# Shaping a minibinder against a plant acylphosphatase

The target was an acylphosphatase from Magnoliopsida, or possibly one domain of it: MTTTPHASLDSAPPSSSSSSNSKTVRVVIKGRVQGVFYRNWTVDNATELGLKGWVRNRRDGSVEALFSGDADTVQEMEQRCRRGPPAAMVTALQVFPCSDDPETNGFERKPTV

The starting binder was: QLLEEEKDEFDEILYSAYKNGSFEEAEEKARKLREKYKNNPRFLFFLRLFLKIFKYLFKKKYR

The two are predicted to dock like this:
Amino acid sequence: MTTTPHASLDSAPPSSSSSSNSKTVRVVIKGRVQGVFYRNWTVDNATELGLKGWVRNRRDGSVEALFSGDADTVQEMEQRCRRGPPAAMVTALQVFPCSDDPETNGFERKPTV
Amino acid sequence: QLLEEEKDEFDEILYSAYKNGSFEEAEEKARKLREKYKNNPRFLFFLRLFLKIFKYLFKKKYR
Repeated sequence: MTTTPHASLDSAPPSSSSSSNSKTVRVVIKGRVQGVFYRNWTVDNATELGLKGWVRNRRDGSVEALFSGDADTVQEMEQRCRRGPPAAMVTALQVFPCSDDPETNGFERKPTV
Repeated sequence: QLLEEEKDEFDEILYSAYKNGSFEEAEEKARKLREKYKNNPRFLFFLRLFLKIFKYLFKKKYR
């Protein structure tokens, strides 16, 4: 064993630490947001962004979603949701901070409530 | 107003055409929906409106 001052570089690269900037939000989207592929569009976008969570229709005509992941990425998803898919017309978007982690490792559609 | 099952089926059947930007695929799948829902005028009106909007969006995509 040669003496080398580089032994600390092998033990723990600092870049391996997970970001403490994770967040989870629950979002309720109102407007003409059902029947315009909002849920499928949401699944595609959240999956592309690497987010966990779910999306579902609500019987009151709104779309509800949970987004969990990197805080900057979750914020990007929120901005995308304000626009939605091209056929959508979003009239309101409410964001609720959420401390719960999603139950799944991915992003999925859930049944309508 | 549409039943939740009708909304789910609409999304499931037509999303691939929307995502691919294929009006031909959208019309083909819409034909199947028209037959299934031929006695449901609210669904048929919604489908007609969707195809009109989709055609407009698809036309802009090619510009």

All structures and changes in binding described here were predicted by computation, and none was measured.

## The binder's first and third helices

The first mutant carried E4N+D11W, both in helix 1. The starting binder had no reliable placement on the target, so none of its residues had assignable contacts. Predicted affinity fell. The mutant had no reliable placement either, leaving the loss unexplained.

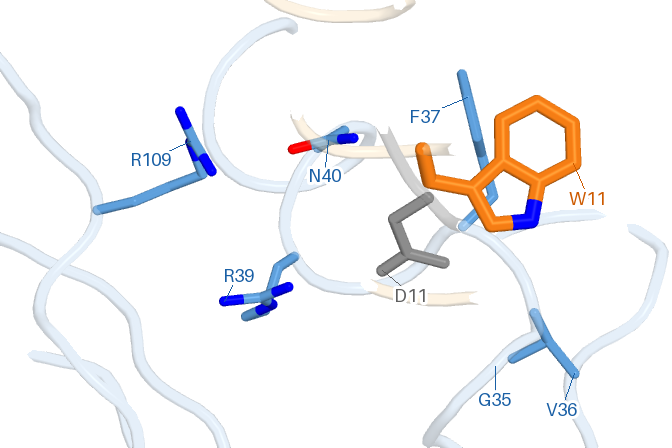
D11W, with the old side chain gray, the new one orange, and target residues including F37, R39, N40 and R109 blue. The close-ups each come from a single predicted structure, whose polar contacts are dashed; the text follows the consensus of the predictions, so the two can differ.

D8S+D11F+Y18L removed two acids and an aromatic ring from helix 1 of the starting binder. Again predicted affinity fell, with no dependable complex to interpret.

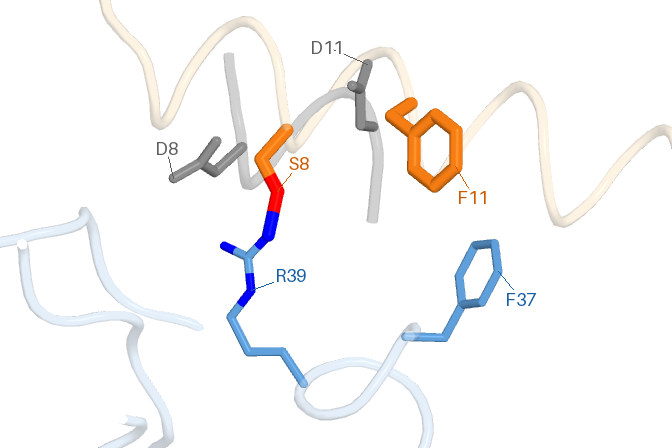
D11F and D8S beside target F37 and R39, with the old binder laid onto the new pose.

E4Y+F46L added a ring to helix 1 and took one from helix 3. The pair lowered predicted affinity, and the binder's position remained uncertain.

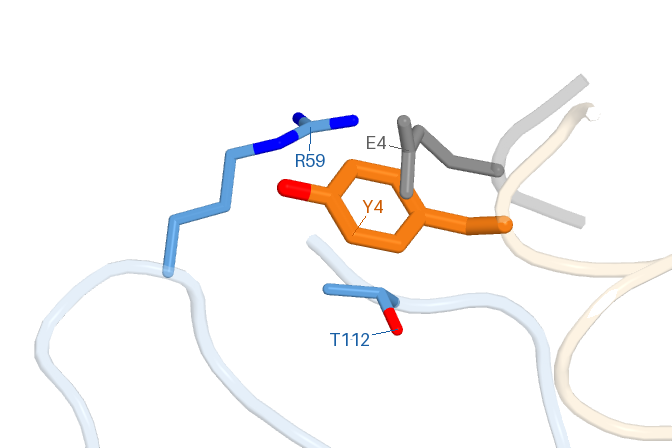
E4Y beside target R59 and T112, with the old binder laid onto the new pose.

K7S+Y15L+Y18W replaced a lysine and two tyrosines along helix 1. Predicted affinity fell, and no trustworthy contacts emerged to say why.

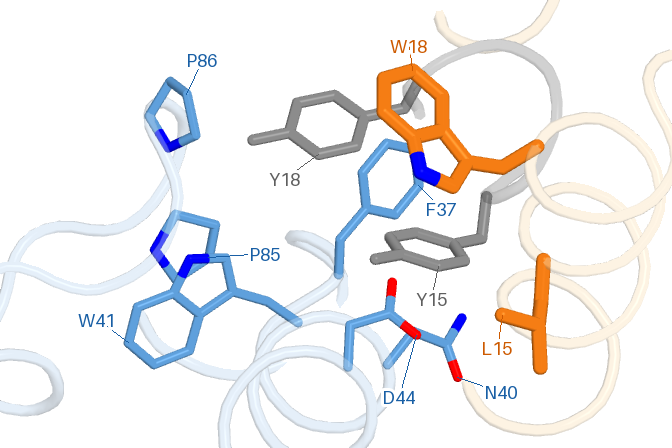
Y15L and Y18W near target F37, N40, W41 and D44.

E12Q+I53T neutralized an acid in helix 1 and made a helix 3 side chain smaller and more polar. Predicted affinity rose, and this mutant became the current lead. It had a defined pose, with Q12 grazing target N40 and R109, and T53 grazing target G35. Such light contacts explained little, and neither swap could be credited alone.

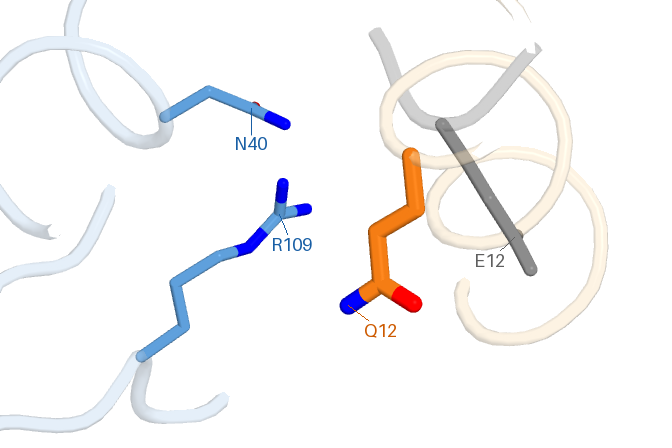
E12Q beside target N40 and R109.

## Around target F37, R59 and T112

L14K+F50H changed two binder residues facing target F37: L14 in helix 1 had brushed its ring, and F50 in helix 3 had rested against it. Predicted affinity fell. The pose shifted, K14 lay against F37, H50 kept no lasting contact, and binder D8 gained a backbone hydrogen bond to target R109. The more polar pair probably made a poorer cover for the hydrophobic ring.

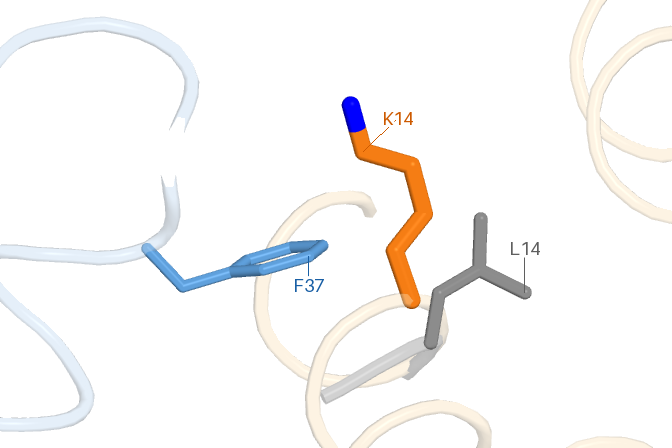
L14K beside target F37.

Q1M+L2D+E4Y altered the binder's N-terminus. Loop residues Q1 and L2 had held no stable contact, while E4 had skimmed target T112. Predicted affinity rose sharply, and all three swaps entered the current lead. D2 formed a salt bridge with target R59, Y4 lay against R59 and T112, and M1 stayed free. Binder D8 traded its salt bridge with target R109 for a backbone hydrogen bond and added hydrogen bonds to T112, while binder Y15 lost its packing against target D44.

An acid and a ring plausibly complemented both the charge and the flat face of the arginine, though no swap was isolated. E4Y had also appeared in an earlier, losing mutant, so it did not guarantee a gain.

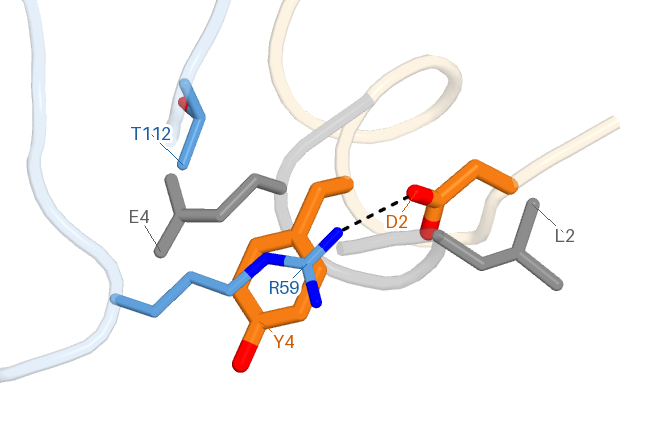
E4Y and L2D beside target R59 and T112, with the old binder laid onto the new pose.

D8E lengthened a binder acid by one methylene. D8 had made a salt bridge with target R39, a backbone hydrogen bond to target R109, and hydrogen bonds to the backbone and side chain of target T112. Predicted affinity fell steeply. The mutant could no longer be placed reliably, and since its charge was unchanged, the site probably depended on aspartate's exact reach.

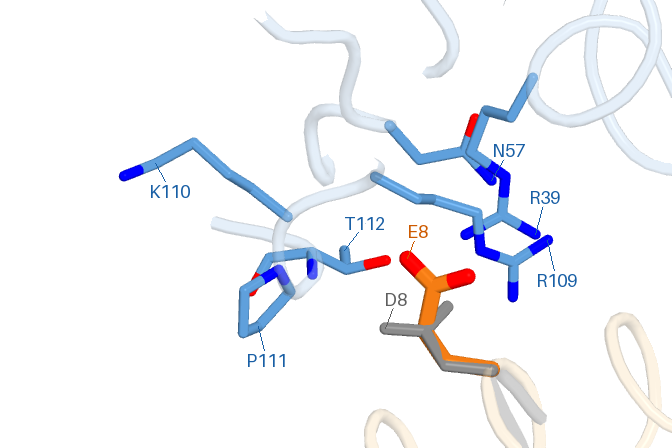
D8E laid onto the earlier design's pose, near target R39, N57, R109 and T112.

L14K, this time alone, replaced a leucine that by now sat firmly against target F37. A large fall in predicted affinity followed. No dependable pose remained, perhaps because burying a charge beside the ring cost too much in lost hydration.

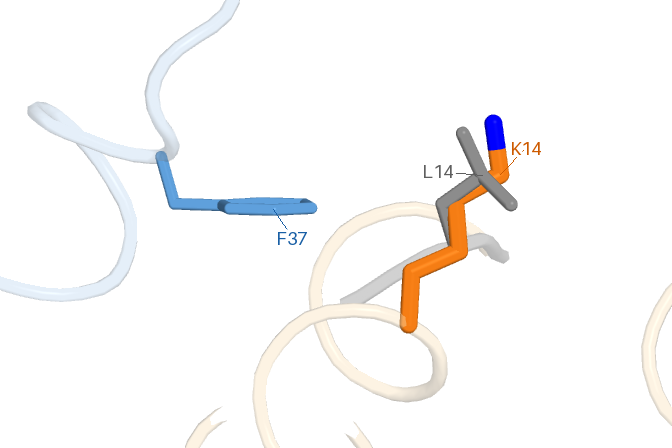
The single swap L14K next to target F37.

## The target's Q34–F37 loop and neighboring helix

F50R replaced a helix 3 ring that, in the current lead, lay against target G35. Predicted affinity rose, and the swap was kept. R50 contacted target Q34 as well as G35, while binder D11 lost its salt bridge to target R109 and binder F54 left target F37. A long side chain with a polar tip may have suited this polar end of the loop better.

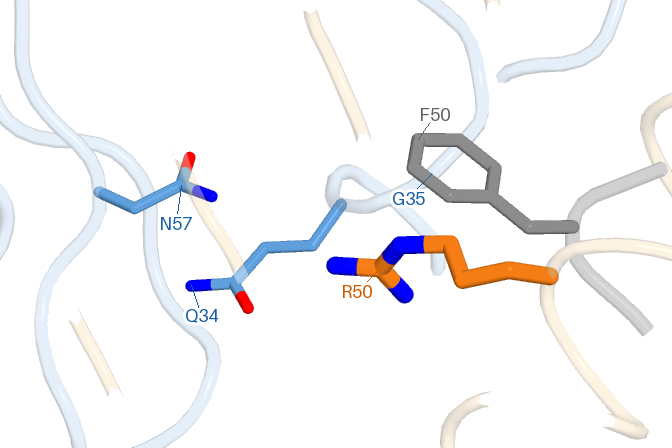
F50R near target Q34, G35 and N57.

Q12Y+R50L exchanged that arginine, with its contacts to target Q34 and G35, along with binder Q12, which had hydrogen-bonded to target N40 and R109 and leaned on the latter. Predicted affinity fell sharply. Y12 only brushed R109, and L50 lay against target G35 and F37. Binder D11 gained contacts with F37, N40 and R109, but binder Y18 left F37 and binder L57 left target A87. Lost hydrogen bonds and disturbed packing both probably contributed.

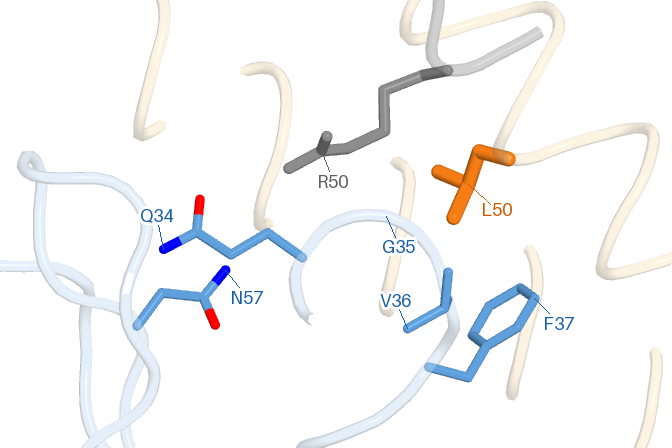
R50L beside target Q34, G35, V36 and F37.

D8L+D11S+Y15R changed the middle of helix 1. Both aspartates had formed salt bridges with target R39, D8 had also hydrogen-bonded to target T112, and Y15 had covered target F37 and N40. The fall in predicted affinity was large, and no reliable placement survived. Removing both acids while adding a positive charge probably clashed with this arginine-rich surface.

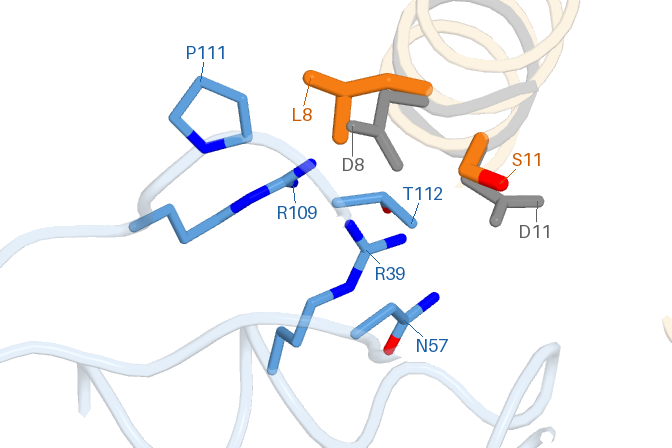
D8L and D11S laid onto the earlier design's pose, near target R39, R109 and T112.

## The contact face and its surroundings

F10L+P41R+F46Q changed residues in helices 1 and 3 that had no sustained contact with the target. Predicted affinity held about level, and the current lead stayed. The new side chains also remained off the target, although binder T53 settled against target V36.

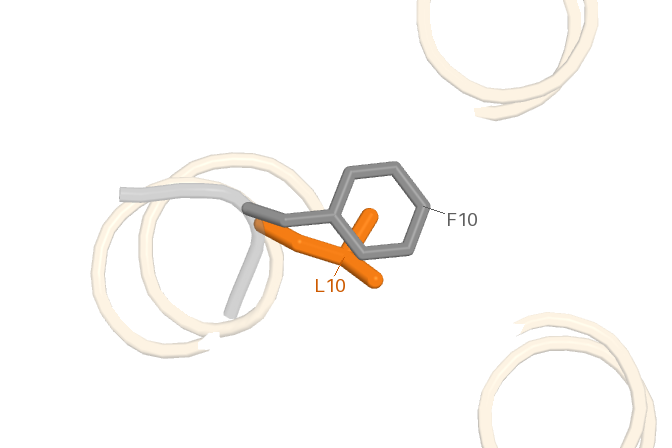
F10L, with no target residue close enough to draw.

Q12E+R50F restored two starting residues, replacing the glutamine bonded to target N40 and R109 and the arginine against target Q34 and G35. Predicted affinity fell. E12 kept the hydrogen bond to N40 and formed a salt bridge with R109, while F50 reached only G35. Binder D11 regained its salt bridge to R109, and binder F54 returned to target F37. Undoing F50R might alone have explained the loss, so glutamine's advantage over glutamate remained unproven.

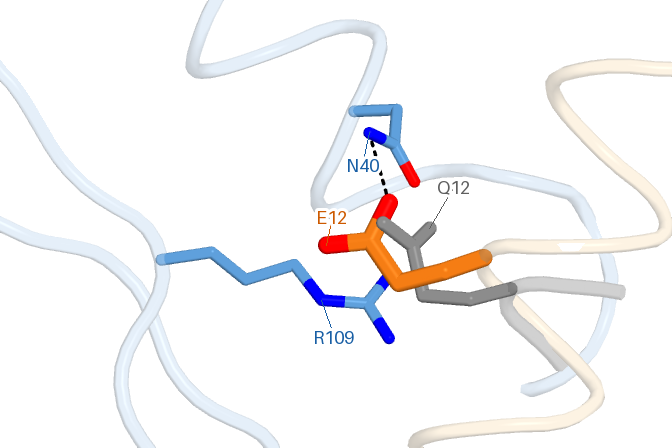
Q12E beside target N40 and R109.

F46Q, now alone, replaced a helix 3 ring with no regular partner on the target. It lowered predicted affinity. Q46 made no lasting contact either, so the interface offered no explanation. The accompanying swaps in F10L+P41R+F46Q may have offset this cost.

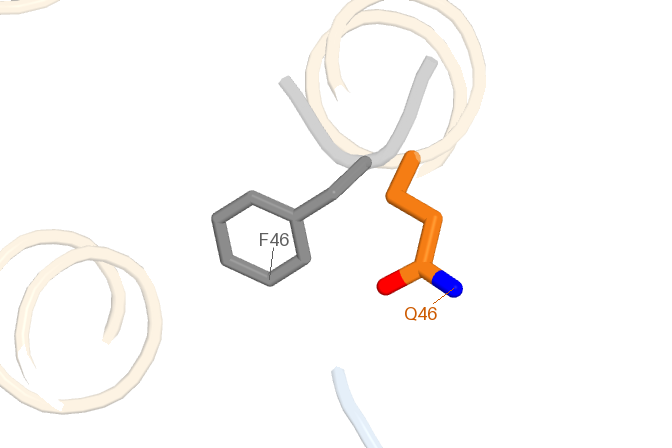
F46Q, with no target residue close enough to draw.

E9I+F23Y+L51F placed one swap in each binder helix, all at positions without stable target contacts. Predicted affinity rose, making this mutant the current lead. None of the new residues engaged the target. They may have steadied the helical bundle, but the contacts could not confirm that.

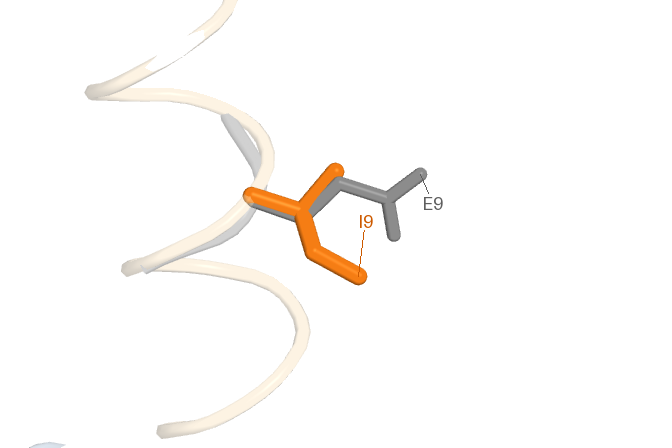
E9I, with no target residue close enough to draw.

## The whole interface

That last mutant was the best overall, with a confidently modelled interface and a predicted affinity far above the start. It carried Q1M+L2D+E4Y+E9I+E12Q+F23Y+F50R+L51F+I53T.

Its sequence was: MDLYEEKDIFDQILYSAYKNGSYEEAEEKARKLREKYKNNPRFLFFLRLRFKTFKYLFKKKYR

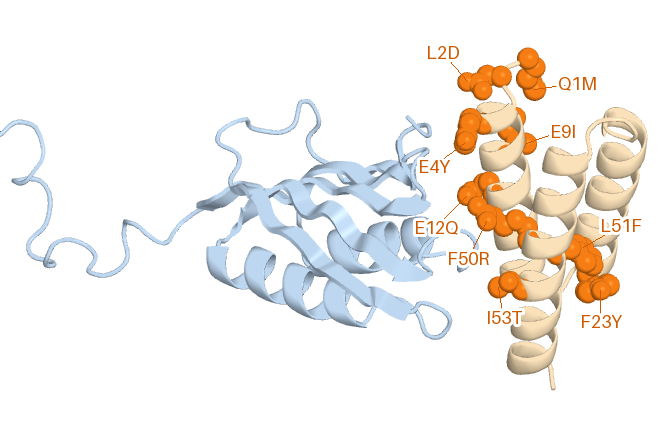
The final complex, with the target pale blue, the binder pale orange, and side chains that differ from the start as orange spheres.

The predictions favored a binder that met the target's arginines with well-placed acids: D2 at target R59, and D8 and D11 at target R39. Position 8 called for aspartate, which also hydrogen-bonded to target T112. Binder Y4 supplied a ring against R59 and T112, and binder Q12 an amide for target N40 and R109, though these two, like D2 and D11, were only tested alongside other swaps.

Around target F37, the favored design offered a hydrophobic cover of binder L14, Y15, Y18 and L57, with Y15 also hydrogen-bonding to target D44. At binder position 50, facing target Q34 and G35, arginine was preferred to phenylalanine.

The predictions argued against lengthening D8, putting lysine at binder position 14, and the combinations that stripped away the central acids or replaced Q12 and R50 together. Extra salt bridges to target R109 did not ensure higher predicted affinity, and binder residues outside the interface, such as F46, could not be assumed free to change.